Editing a minibinder against a tautomerase cis-CaaD-like protein

The target is a tautomerase cis-CaaD-like domain-containing protein from leotiomyceta.

Target sequence: MPLWQIFHPPSTFTTPASKQALAADLTSIYTSAGLPAFYVVVHFIPVPGADTFVGGRPRSEDAGARPFVRFVADHIAVHVTPKNGDDDDVESVQKTTRVLDRVHAAIRPHVREQDCDWEVHIDETPRGLWAINGLVPPPFGSDAEKRWAELNRPVEWEEEQPE

Starting binder sequence: SSEAEFLRDLARAVRRYGFSDDTAEEVGSEFIFGGLSPNGASAAELLERFLAANRRRGDRRPSQRDVDELERTIDELLRRARAQ

Folding the sequences together gives this model.
């Protein structure tokens, strides 16, 4: 459900342990609320500093630049922006601020450890544009979603019957 | 465990009283990302969030009886979540 793409210079996150620690903290954002752990996909994508341009300038060591790490998250289905597109009211701003605060709390210790500059943004994808192993993911909070969380893998499921 | 269980019970209750899966999901995101917790929310506040989401989506309004029953159910779920 969240896809995290982390574009980083090879000089950062150089050990499996450093990647595991960040991936675990990102995963905890979602599993604390009971979402399946396997919904969280994290890619570490190395991009040399010479190939990373910020403000038209390379972020290479040869140019004396600080490393730059770019976080892109896509939240599929579970969204905070309003469906009607009105996102400048007080409630909408408070929701997006809280999302970013939670994301910042997960990221900040790691970017401090790497001594880098960084930027993050969150995209949102409609639930209807989402499939896992060709399956339609179950509704939020459903018994099928609980089963997917317990198994930590997708399984075929049938829509719940009204009681 | 406790937050996950609460959110599942809340989603089930909301669907029982005629709200869509999408409405349950929209309000559920407030607990995942928006800083709401069972200790920080009232039944009336949560109900209004469900009603507001339902209006924004253009979904059929639940009956007043269903709204009243949902509020009582949310209040019970909040009490359970707050009690150990």
């Amino acid at each position: 459900m969240p896809l995290w793409q982390i574009f980083h210079p090879p000089s950062t996150f150089t050990t499996p342990a450093s990647k595991q620690a960040l991936a675990a903290d990102l995963t905890s954002i979602y599993t604390s609320a009971g979402l399946p752990a396997f919904y969280v996909v994290v890619h570490f994508i190395p991009v040399p500093g010479a190939d990373t341009f910020v403000g038209g300038r390379p972020r290479s060591e040869d140019a004396g630049a600080r490393p730059f790490v770019r976080f892109v998250a896509d939240h599929i289905a579970v969204h905070v922006t309003p469906k009607n597109g009105d996102d400048d009211d007080v409630e909408s701003v408070q929701k997006t601020t809280r999302v970013l605060d939670r994301v910042h709390a997960a990221i900040r210790p790691h970017v401090r450890e790497q001594d880098c500059d960084w930027e993050v943004h969150i995209d949102e994808t409609p639930r209807g544009l989402w499939a896992i192993n060709g399956l339609v993911p179950p509704p939020f909070g459903s018994d099928a979603e609980k089963r997917w969380a317990e198994l930590n893998r997708p399984v075929e499921w049938e829509e719940e019957q009204p009681e | 465990s406790s937050e996950a269980e609460f959110l599942r019970d809340l989603a089930r209750a909301v669907r029982r009283y005629g709200f869509s899966d999408d409405t349950a999901e929209e309000v559920g995101s407030e607990f995942i990302f928006g800083g709401l917790s069972p200790n920080g929310a009232s039944a009336a506040e949560l109900l209004e969030r469900f009603l507001a989401a339902n209006r924004r989506r253009g979904d059929r309004r639940p009956s007043q009886r269903d709204v009243d029953e949902l509020e009582r159910t949310i209040d019970e779920l909040l009490r359970r979540a707050r009690a150990q």

All structures and binding outcomes here are computed predictions, not measurements.

The first design makes A11N and D21I in the starting binder, our initial reference. A11, in helix 1, rests against the target's G141, and D21, in helix 2, against its P139. The result is expected to be a much weaker binder. It has no reliable placement on the target; asparagine may crowd that loop, or position 21 may need its polar side chain.

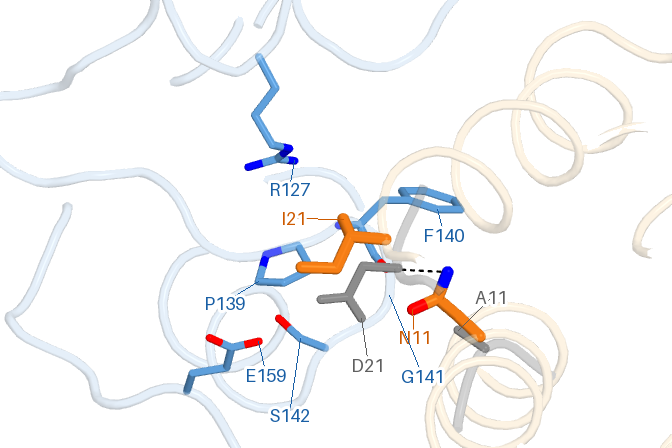
A11N and D21I near target P139, F140 and G141, with old side chains gray, new ones orange and target residues blue. Here and below, any dashes link polar atoms that lie close in one sampled model; some don't hold up in repeat predictions, and the text doesn't count them.

Next come E3L, A24V and G58R. E3 in helix 1 grazes target S32, A24 in helix 2 grazes target F140, and the loop residue G58 has no lasting contact. This design is expected to be a stronger binder and becomes the reference. L3 lies against target A33, and binder S1 gains a hydrogen bond to the target's S32 backbone, while V24 and R58 add no contacts. A better-seated start to helix 1 is a plausible cause, though no edit is isolated.

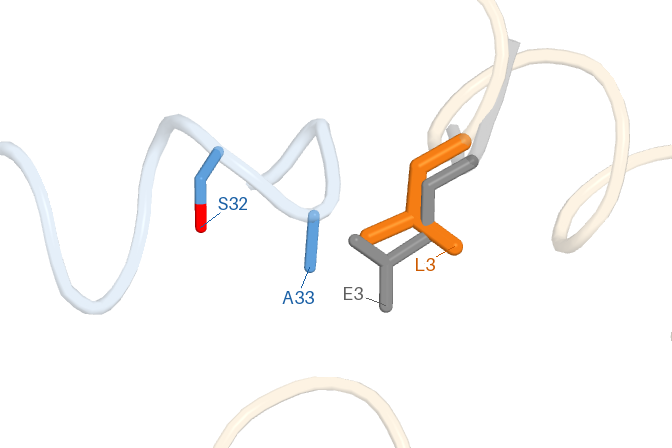
E3L beside target S32 and A33.

D21A and I32Y both alter helix 2, where D21 meets target P139 and I32 meets target A33 and F140. A much weaker binder is expected, and its position is uncertain. Tyrosine may be too bulky here, but losing the aspartate could matter as much.

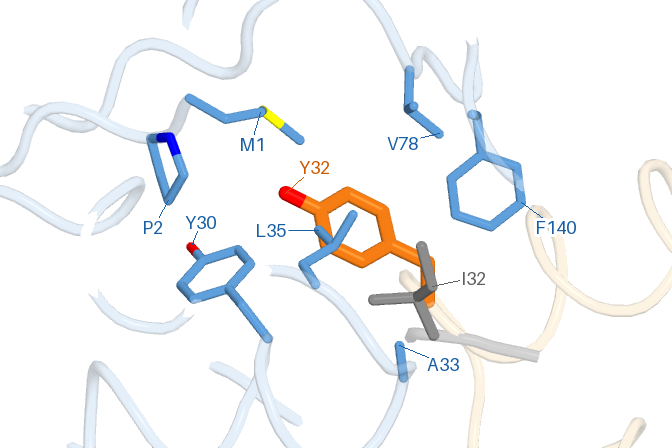
I32Y among target Y30, A33, L35 and F140.

R15K and R16K keep two positive charges on helix 1. R15 hydrogen-bonds to the target's F140 backbone, while R16 only brushes its E163. Predicted binding is about the same, so the reference stands. K15 just reaches target P139 and K16 has no steady partner, suggesting that the hydrogen bond is dispensable, at least when lysine stands in.

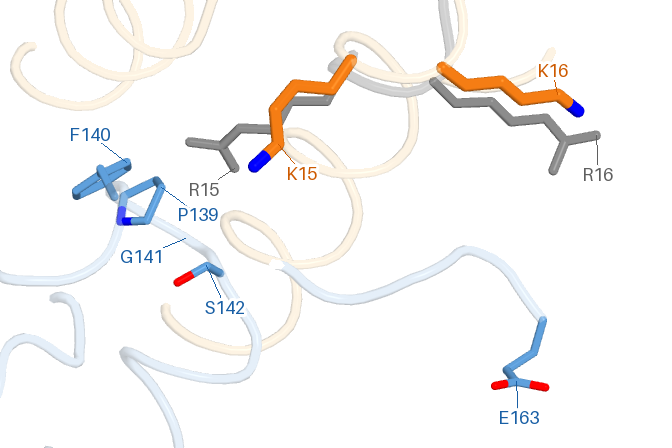
R15K and R16K near target P139, F140 and E163.

Another design pairs D21V with I32Y, again changing the residues against target P139 and against target A33 and F140. It is expected to be a far weaker binder, with no dependable bound structure. Valine does not rescue the combination, and the effects of the two positions remain entangled.

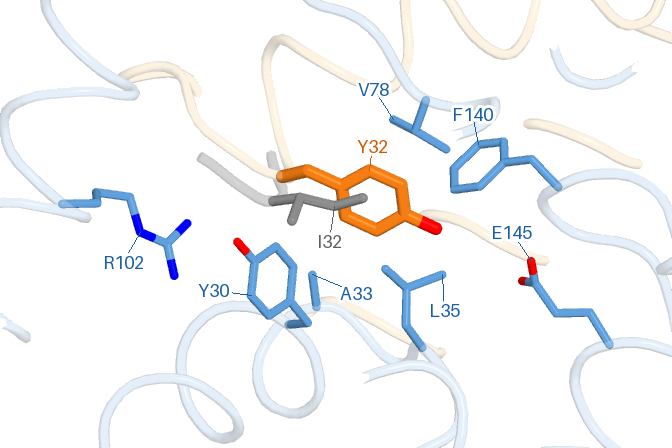
I32Y with target A33, L35, V78 and F140.

R15E, D21L and E25D change the hydrogen-bond donor to target F140, the contact with target P139, and a helix 2 glutamate that lies against target A77, V78 and F140 and forms a salt bridge with its R127. The expectation is a much weaker binder. No placement is trustworthy, perhaps because so much changes at once around the target's P139 and F140.

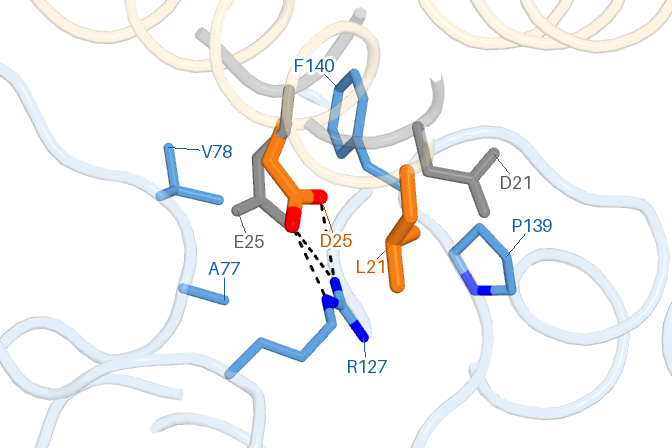
E25D and D21L near target V78, R127, P139 and F140.

In the design with L3D, D21L and E26H, the outgoing L3 touches target A33, D21 touches target P139, and E26 forms a salt bridge with target K95. This too is expected to be a far weaker binder, and it cannot be placed with confidence. A charge beside the target's nonpolar A33 may be costly. Every design that replaces D21 has fared this way, which casts suspicion on that change without isolating it.

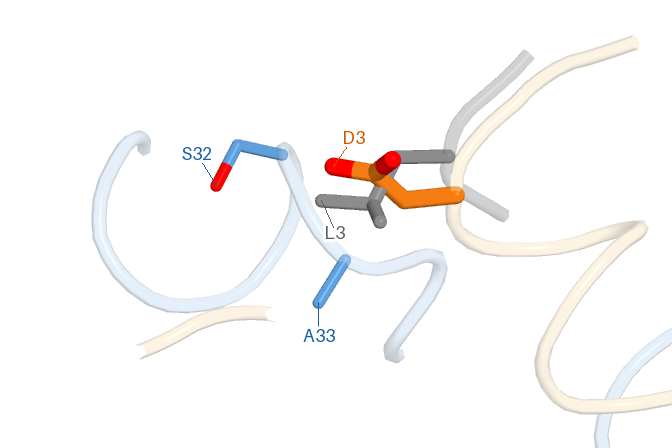
L3D near target S32 and A33, with the variant laid onto the reference's pose.

L3Q and R56Y replace the leucine against target A33 and a helix 3 arginine close to the like charge of target K95. A weaker binder is expected. Q3 merely skims target S32, Y56 meets target N84, and binder R49 now sits near the target's positive R98. The lost nonpolar contact and new repulsion may outweigh any relief at position 56.

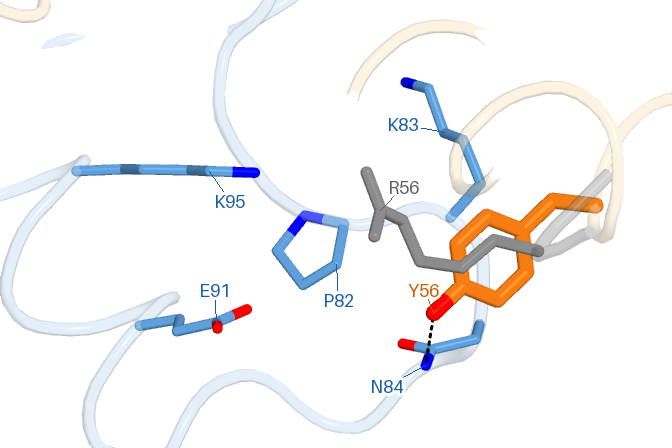
R56Y near target N84, E91 and K95.

A11Q enlarges the residue facing target G141, while E25V replaces the glutamate that reaches target A77, V78, F140 and R127. Together they are expected to give a much weaker binder, with no credible docked arrangement. As with asparagine, the larger side chain at position 11 may lack room, although the branched valine could also strain helix 2.

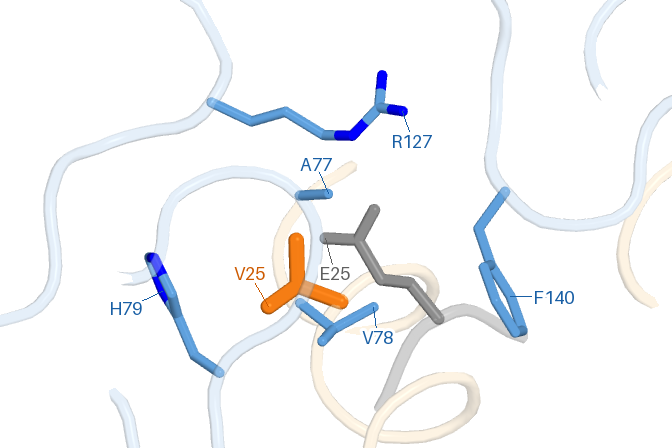
E25V beside target A77, V78, R127 and F140.

E25A trims the same glutamate, and I32M replaces the isoleucine against target A33 and F140. This pair is expected to make a stronger binder, and both edits enter the reference. A25 still touches target F140 but gives up the salt bridge, which thus appears unnecessary. M32 reaches target I29, Y30, A33 and L35, while binder F33 trades target Y30 for R102. Flexible methionine probably suits this nonpolar patch, though either edit could supply the gain.

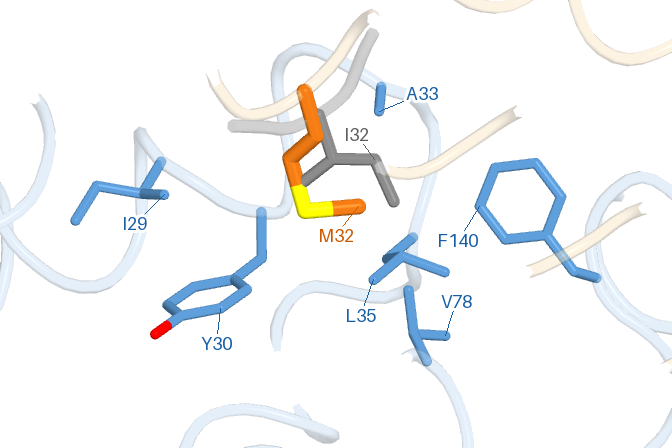
I32M among target I29, Y30, A33 and L35.

A4V and F33K come next. A4 lightly touches target S32, A33 and G34, whereas F33, at the end of helix 2, nestles among target I29, H75, V80, V99 and R102. The design is expected to be a far weaker binder. Its placement is unreliable, but putting a positive charge in a largely nonpolar pocket beside an arginine is the likelier problem.

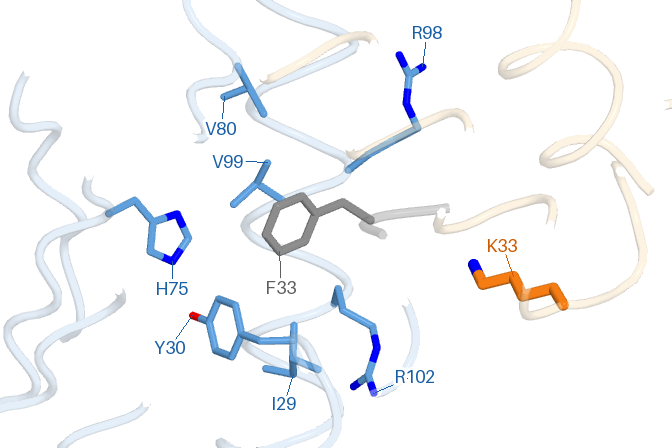
F33K near target H75, V80, V99 and R102, with the variant laid onto the reference's pose.

R12M and E30F exchange charged residues for nonpolar ones: R12 forms a salt bridge with target D143, and E30 with target K95 and R98. A much weaker binder is expected. M12 hardly reaches the target, and F30 leans on its E91 and K95. Binder R8 takes over the pairing with target D143 but loses its hydrogen bond to target G34. The new contacts apparently cannot repay the lost polar ones.

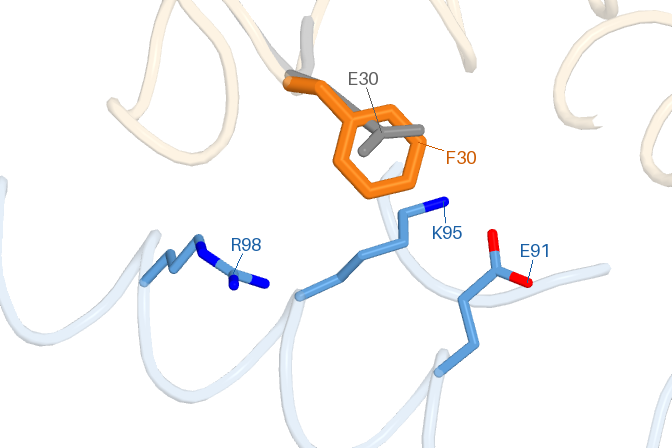
E30F beside target E91, K95 and R98.

The following design carries R8Y and S29V. R8 hydrogen-bonds to the target's G34 backbone and lies against its G141 and K146, while S29 only skims target V78, H79 and V80. It is expected to be a stronger binder and takes over as the reference. Y8 keeps those interactions and adds packing with target G34 and E145, and V29 settles against target V78. Closer packing, and removing a positive charge beside target K146, may outweigh the salt bridges lost at binder E26 and R56.

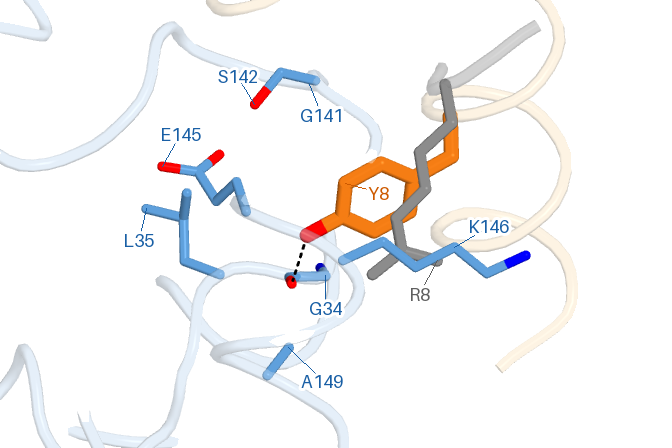
R8Y among target G34, G141, E145 and K146.

L3T, E30A and G34D are then made together. In this reference L3 only brushes target S32 and A33, E30 pairs with target K95 and R98, and the binder's loop residue G34 grazes that R98. The outcome is expected to be a much weaker binder. T3 remains peripheral, A30 touches target K95, and D34 forms a salt bridge with target R98. That bridge may be a poor substitute for those of E30, or the loop may need glycine's flexibility.

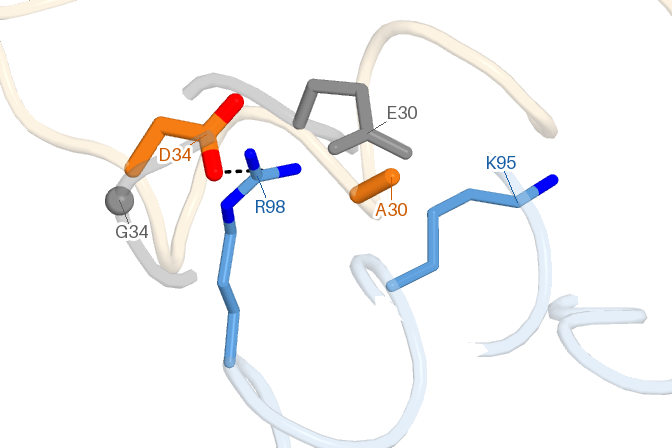
E30A and G34D near target K95 and R98.

A4E changes an alanine at the edge of target S32, A33 and G34, and Y8R reverts the tyrosine spanning target G34, G141, E145 and K146. A far weaker binder is expected. E4 presses against target G34, while R8 has no hydrogen bond there and keeps only the like-charged target K146. This fits a preference for tyrosine, though E4 may also obstruct the bond that arginine made earlier.

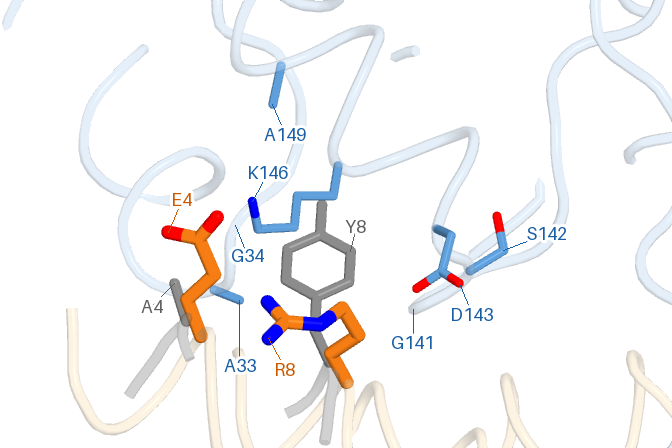
Y8R and A4E near target G34, G141 and K146.

L3T returns with R15Y, altering the light touch on target S32 and A33 and the hydrogen bond to target F140. This design is expected to be a much weaker binder and has no well-defined placement, so contacts cannot explain it. Since lysine is tolerated at position 15, the ring's bulk or the lost charge may matter, as may threonine's poor fit to a helix.

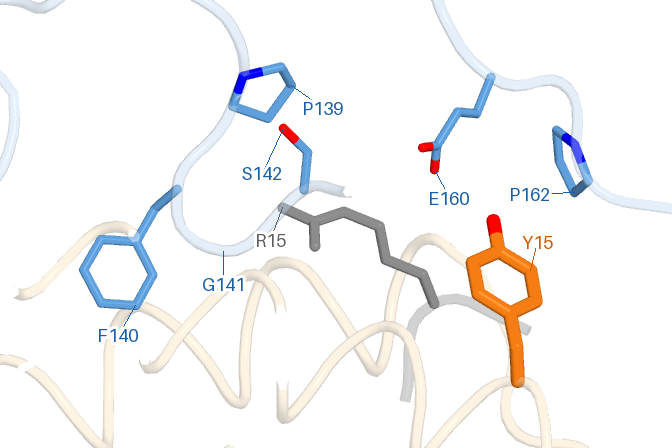
R15Y near target P139, F140 and G141, with the variant laid onto the reference's pose.

A25M, V29Y and E30W enlarge helix 2 residues that meet, respectively, target F140, target V78, and target K95 and R98. The expected result is a far weaker binder. M25 touches target V78 and F140, Y29 target V78 and V99, and W30 target Q94, but the binder shifts and its Y8 loses target E145. Added bulk and the missing E30 salt bridges probably both contribute.

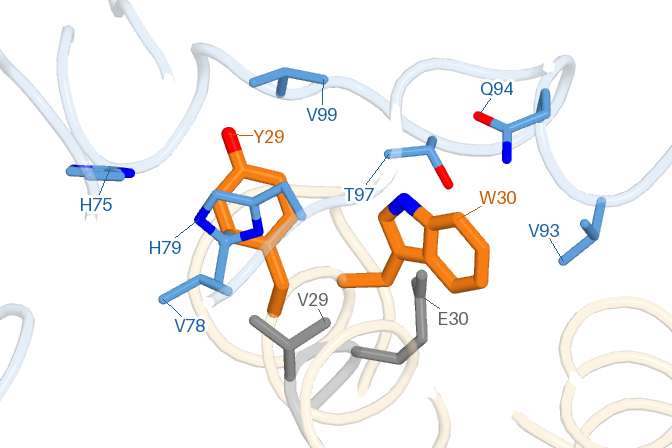
V29Y and E30W near target V78, Q94 and V99.

The best design overall carries E3L, R8Y, A24V, E25A, S29V, I32M and G58R. It is expected to be a much stronger binder than the start, and its interface is predicted with confidence.

Final binder sequence: SSLAEFLYDLARAVRRYGFSDDTVAEVGVEFMFGGLSPNGASAAELLERFLAANRRRRDRRPSQRDVDELERTIDELLRRARAQ

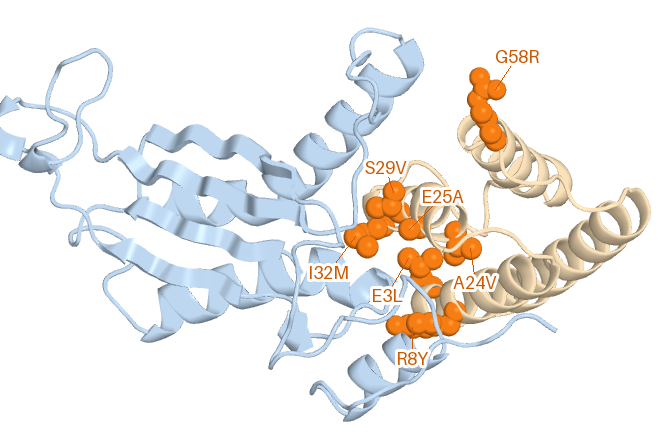
The final complex, with the target pale blue, the binder pale orange and side chains that differ from the start as orange spheres.

The predictions favor a binder whose helix 2 offers well-fitted nonpolar side chains: a small A25 against target F140, V29 against target V78, a flexible M32 against target Y30, A33 and L35, and an aromatic F33 among target H75, V99 and R102. On helix 1 they favor Y8, which bonds to the target's G34 backbone and reaches its E145 and K146, and a small A11 facing target G141. Around this core they favor keeping R12 opposite target D143, E30 opposite target K95 and R98, D21 beside target P139, arginine or lysine at position 15, and leucine at position 3.

They disfavor larger residues at binder position 11, nonpolar replacements for D21 or E30, tyrosine at 32, lysine at 33, and several bulky side chains together along helix 2. Because every design combines edits, each of these preferences remains an inference.